Mutating a minibinder against ferrous iron transport protein A

The target is ferrous iron transport protein A from Actinomycetes, a small protein associated with bacterial iron uptake. Its binding site combines an exposed strand edge, neighboring loops and helices that mix leucines with charged residues.

Target sequence: MGLWLGKPMRHTLQCMDADASTLAALPVGSRAVIETPLLDRARVRRLAELGLRAGTEVLVLHRTAGGGRVIAVQDARIALDRSTLRALPARSLPVGPA

The starting design is a 91-residue minibinder: MKKKKLSKEELKELRELMEAMADYYKETGKKRKGHEPAFFSIVLGDYIPVGRFSSYEEMKEYFEKELGIEVTEELKKILENFAREMFKELQ

The predicted pose of the binder on its target:
């Protein structure tokens, strides 16, 4: 009888919410903290000028037919296409004291 | 004199973003004063600071002079519609 079961499998990042790991997957009303955009340095810099940088809290306000979103960042209201949202890692904020 | 023309896909994307921004304000009844509305398009690699404009003509000038984008008839229709919705420039 071969006994090869019992070895733990280490899944580094597969248990993270891959579909919910970016702004593209968040519904209207979501609050989230973004991380550094997964884009070239020039685009990261231009997004940072809009206030979209690592650690920024955003609120999802509206969506487009094509999967884009309008988000709030402080006083800014920013419309982003789906491709940009897919490049914006985000963690949903808890509903209460966390 | 020759400027970059947006592709059909880029125009569709821009139209959707502009419509969503305008719809947000129309549906919520919020005023855009005190907000800084902007768009960012990954293919343009830049943002469009529409909160700085108050007319179609200002947006056209920004596209042509700052972005180097030709305002074709199709793009003009998109910008004029957005201006009407956001700046209350009904004709």

All structures and outcomes here are computed with a model, not measured.

The binder's first helix lies across the target's strands, with L17 and M21 against the stretch around target A79. Binder A38 and F40 pair with the strand edge through backbone hydrogen bonds, while F40, I42 and Y47 meet the target's helices. Each variant mutates the current lead, initially the starting design, and is compared with it.

E36Q, in the binder's first strand, comes out ahead in the prediction. The glutamate only grazes the target, whereas the glutamine rests against target D75 and forms backbone hydrogen bonds with target D75 and R77. Removing a negative charge beside an aspartate probably lets the strands pair more closely. This variant becomes the current lead.

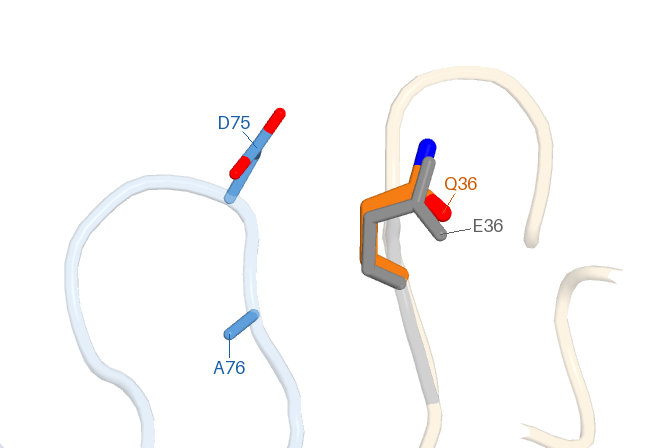
E36Q near target D75 and A76, with the old side chain in gray, the new one in orange and target residues in blue. The close-ups each come from a single predicted structure, whose polar contacts are dashed; only those that persist from model to model count as bonds in the text.

A38G, in the same strand, gives a predicted loss. Alanine's backbone bonds to target R77 and A79, but glycine holds no steady contact, and the pose shifts. Glycine has the same backbone groups, so its flexibility is the likely problem.

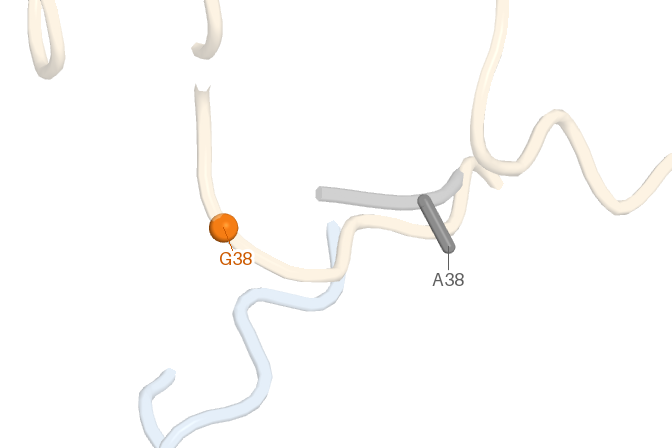
A38G, with the old binder laid onto the new pose and no target residue close enough to draw.

With A20Y, in the first helix, the modelled interface deteriorates sharply. Alanine sits against target T64, while tyrosine reaches target H62 and V70 instead. Binder E16 loses its hydrogen bond to target G66, and binder L17 leaves target L80, suggesting that the bulky ring displaces the helix.

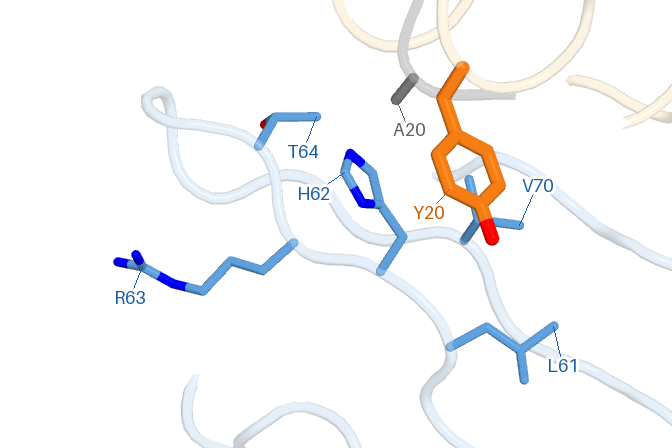
A20Y among target L61, H62, R63, T64 and V70.

E16K/F39Y is inferior by the score. On the helix, lysine still touches target A65 but cannot accept glutamate's hydrogen bond from the target G66 backbone. On the strand, tyrosine trades phenylalanine's contact with target A79 for a backbone bond to target R77. The pose shifts, and either mutation could be responsible.

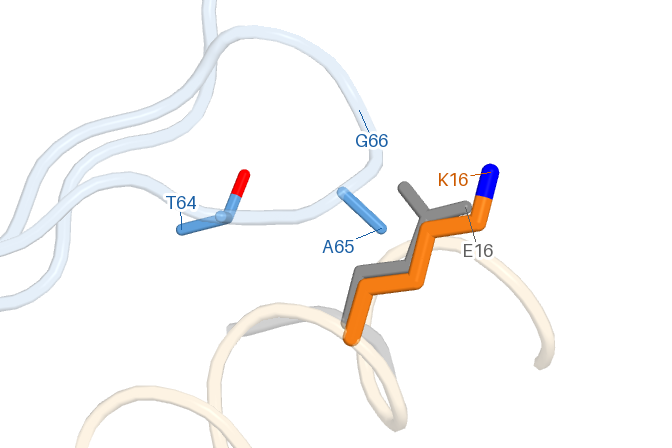
E16K beside target T64, A65 and G66.

H35L, in the loop before the first strand, comes out behind in the prediction. Histidine lies against target R77 and hydrogen-bonds to it, while leucine merely brushes target D75 and R77. A hydrocarbon side chain is probably a poor partner for this charged patch.

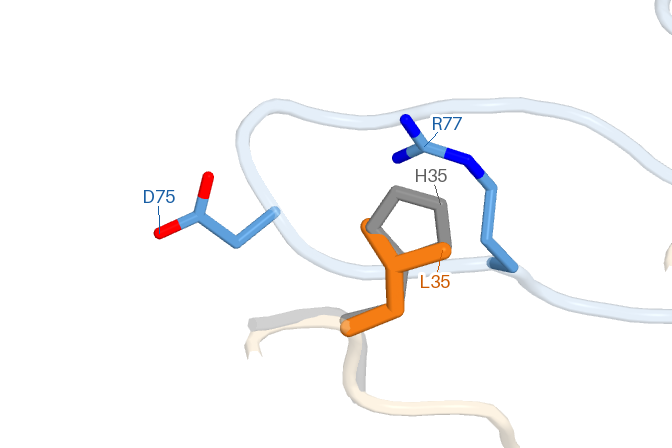
H35L near target D75 and R77.

S41T, in the first strand, brings a predicted loss. Serine touches target D81, whereas threonine meets target L50 and makes a backbone bond with target A79. The added methyl group may alter how the strand sits, though the contacts offer no clear explanation.

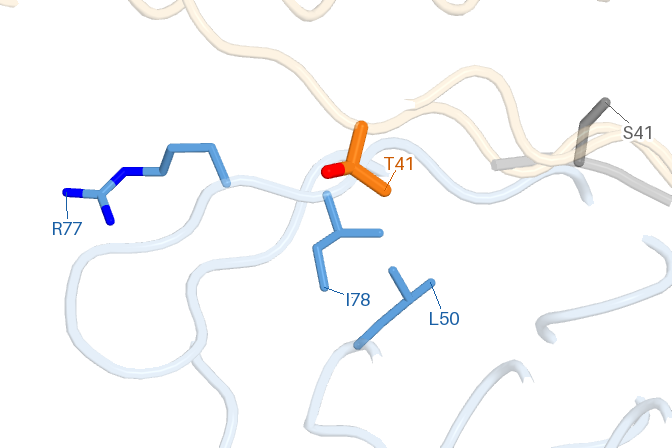
S41T near target L50, R77 and I78, with the old binder laid onto the new pose.

The modelled interface deteriorates with H35N. Although polar, asparagine keeps none of histidine's hold on target R77, and neighboring binder Q36 loses its backbone pairing with target D75 and R77. Polarity alone appears insufficient in this loop.

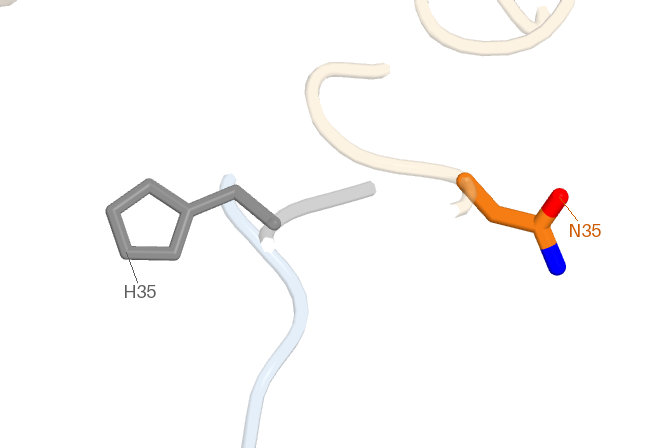
H35N, with the old binder laid onto the new pose and no target residue within drawing range.

E16V is inferior by the score. Valine touches target T64, giving up glutamate's contact with target A65 and its bond to the target G66 backbone. Like lysine, it has no side-chain acceptor, which suggests that this hydrogen bond helps anchor the helix.

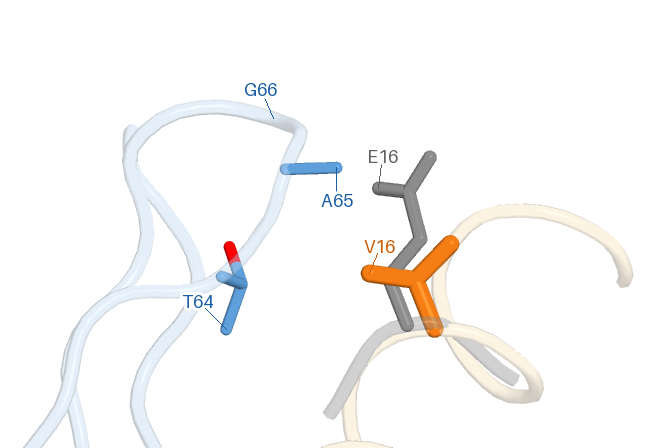
E16V beside target T64, A65 and G66.

Y24D/Q36E finishes about level in the prediction. On the helix, tyrosine covers target L61 and H62; aspartate keeps only H62 but adds a salt bridge to target R77. Restoring glutamate at binder position 36 undoes the backbone pairing there. The salt bridge may offset that loss, and the current lead stays.

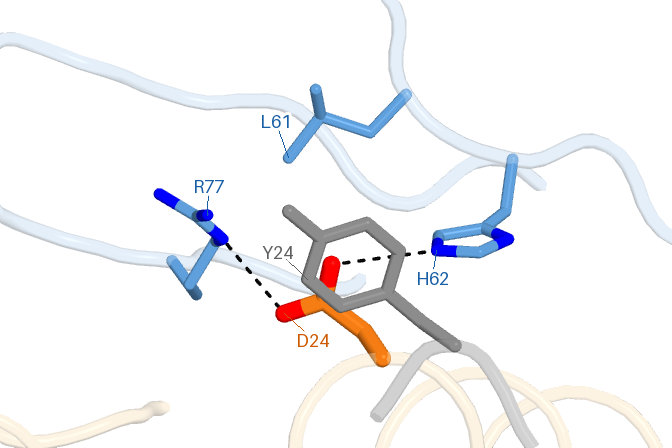
Y24D with target L61, H62 and R77.

Y25L, in the first helix, produces a large predicted loss. Tyrosine only skims target R77, and leucine has no steady target contact. Binder E16, Q36 and S41 also lose contacts, so the ring may support the binder's own shape.

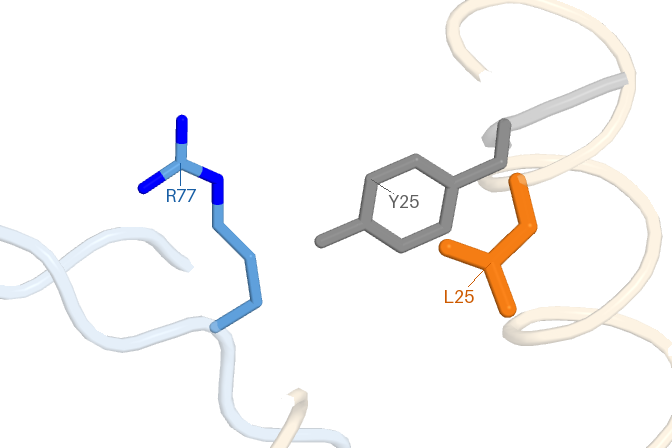
Y25L near target R77.

L17D comes out far behind in the prediction. Leucine nestles against target A79, L80 and D81, but with aspartate the model cannot place the binder reliably. Burying a charge on a largely nonpolar patch, next to another aspartate, is probably very costly.

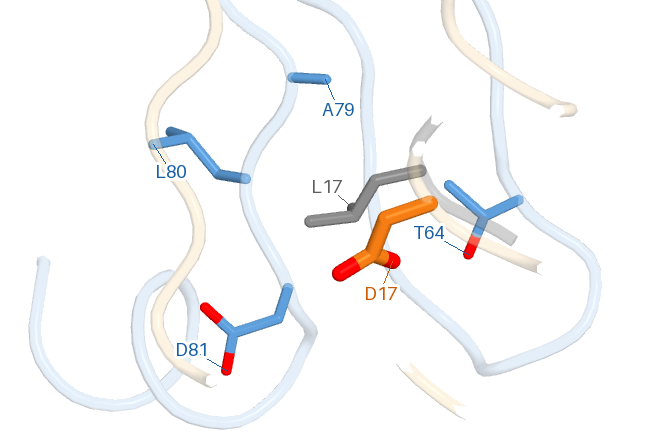
L17D near target T64, A79, L80 and D81, with the variant laid onto the earlier design's pose.

With P37G, in the first strand, the modelled interface deteriorates greatly. Both residues make only glancing contact with target R77, but binder Q36 loses its backbone bond to target D75. Proline's rigidity may hold the strand ready for pairing.

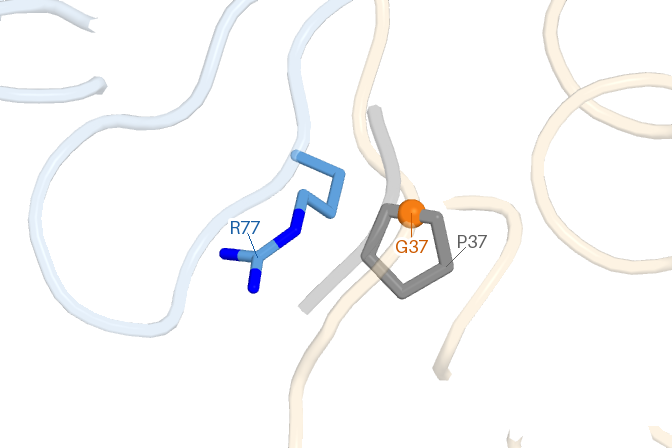
P37G near target R77.

E27D/H35Y is far inferior by the score. Shortening the helix glutamate removes a faint contact with target H62, while the loop tyrosine both touches and hydrogen-bonds to target R77, as histidine does. These modest changes do not explain so large a drop, and neither mutation is tested alone.

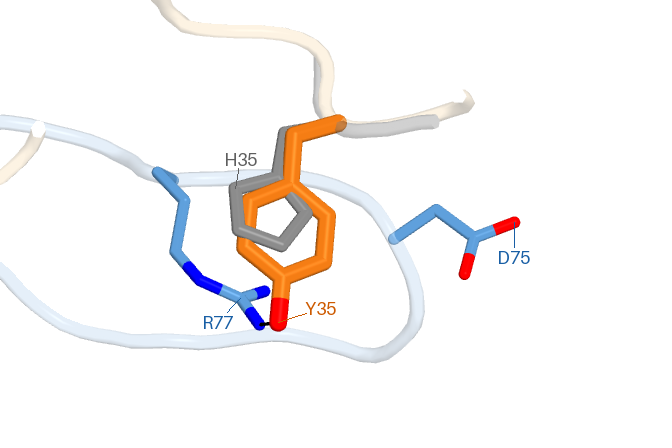
H35Y beside target D75 and R77.

A38L comes out behind in the prediction. Leucine keeps alanine's backbone bonds to target R77 and A79 and adds contact with target L50, yet binder E16 loses target A65 and binder S41 loses target D81. Taken with the glycine result, this suggests that alanine balances backbone stability against limited space.

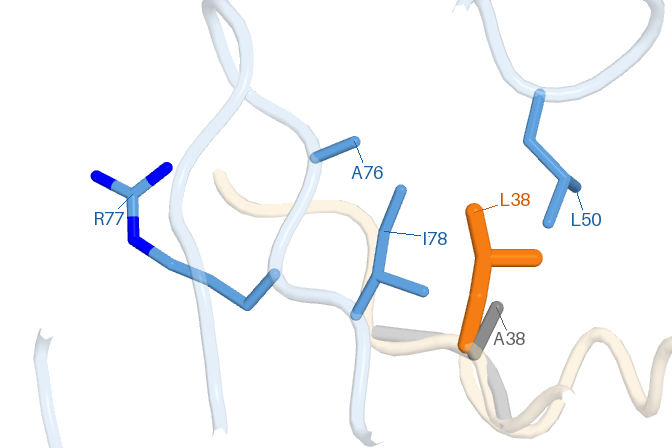
A38L among target L50, A76, R77 and I78.

A20I/Y25Q brings a large predicted loss. Like tyrosine before it, isoleucine at binder position 20 exchanges target T64 for H62 and V70, and the helix again loses its hold on target G66 and L80. Glutamine drops the light contact of binder Y25 with target R77. Both positions have proved sensitive alone, so both may contribute.

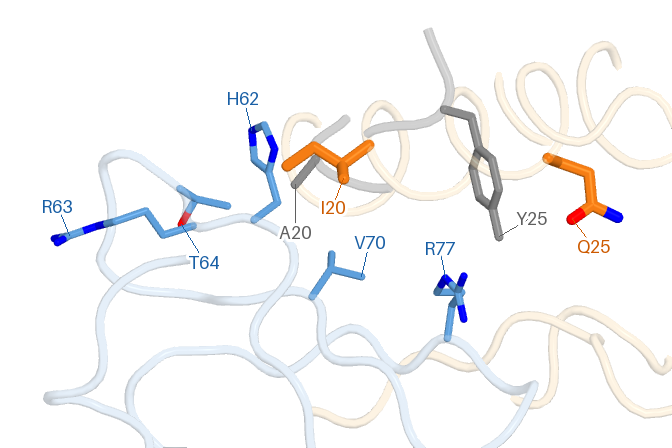
A20I/Y25Q with target H62, R63, T64, V70 and R77.

G45V, in the second strand, is far inferior by the score. Glycine lies at the fringe of target R43, while valine makes a backbone bond to target D81. Binder E16, Q36 and S41 lose contacts, perhaps because a branched residue distorts a backbone shape that glycine allows.

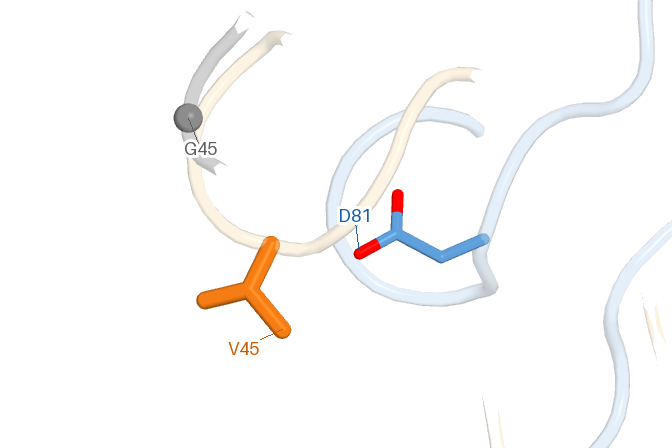
G45V near target D81, with the old binder laid onto the new pose.

Y24N gives a predicted loss. Asparagine retains tyrosine's contacts with target L61 and H62 and adds hydrogen bonds to target R77, but binder H35 loses its own bond to that arginine. Neutral hydrogen bonds may not repay the loss of the ring.

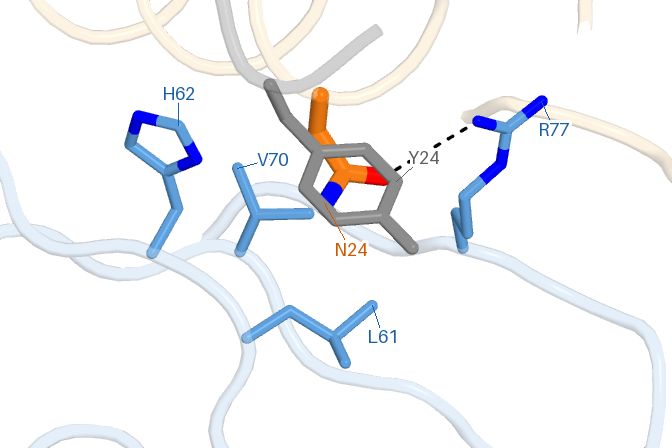
Y24N with target L61, H62, V70 and R77.

The modelled interface deteriorates with Y24E/D46K. Glutamate touches target L61 and V70, leaving target H62 without forming the salt bridge seen with aspartate. In the second strand, lysine abolishes the salt bridge from binder D46 to target R46, as expected from a charge reversal. The two effects cannot be separated.

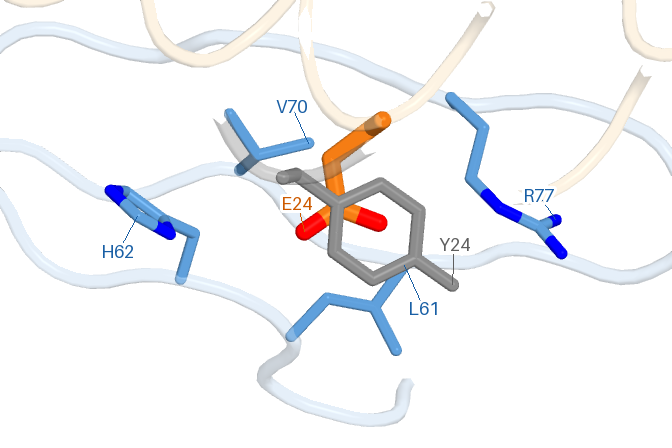
Y24E with target L61, H62, V70 and R77.

D23E/V50A comes out ahead in the prediction. On the helix, aspartate scarcely reaches target H62, while the longer glutamate rests against it. Binder position 50, in a loop, has no steady target contact as either valine or alanine. The added reach is a plausible cause, but no variant isolates it. Both mutations join the current lead.

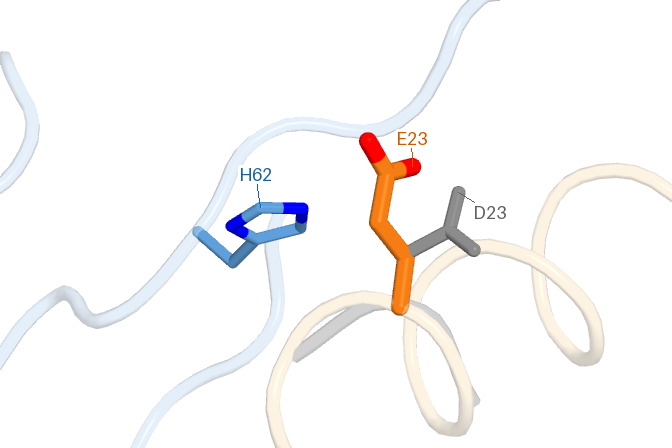
D23E beside target H62.

The best design overall carries D23E/E36Q/V50A. It is far superior to the starting design by the score, and the model is confident in its interface.

Final sequence: MKKKKLSKEELKELRELMEAMAEYYKETGKKRKGHQPAFFSIVLGDYIPAGRFSSYEEMKEYFEKELGIEVTEELKKILENFAREMFKELQ

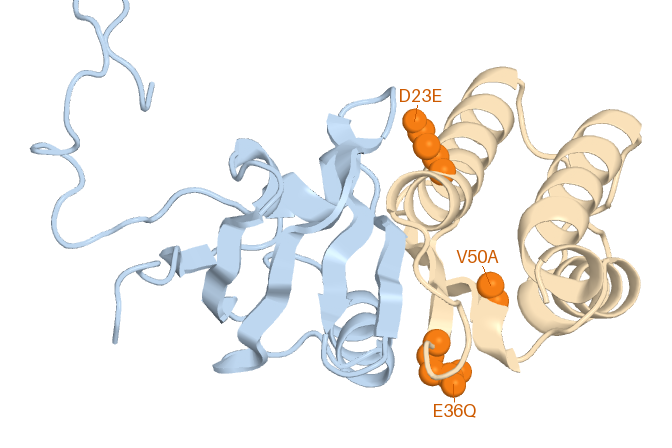
The final complex, with the target in pale blue, the binder in pale orange and the side chains that differ from the start as orange spheres.

Against this target, the predictions favor a binder that pairs with the strand edge from target D75 to A79. That pairing is best served by neutral glutamine at binder position 36, rigid proline at 37 and small alanine at 38, with histidine at 35 engaging target R77. Along the helix, they favor a hydrogen-bond acceptor at 16 for target G66, a hydrophobic residue at 17 and a small one at 20. Tyrosine is favored at 25 and works at 24, where aspartate may be an alternative, and glutamate at 23 may help by reaching target H62.

Binder M21, F40, I42 and Y47 supply much of the modelled nonpolar contact and binder D46 pairs with target R46, although none is tested alone. The predictions argue against charge at binder position 17, bulk at 20 or 38, glycine at 37 or 38, and branched replacements for binder S41 or G45. A new contact is seldom a predicted gain when it comes at the expense of those that already seat the helix and strand.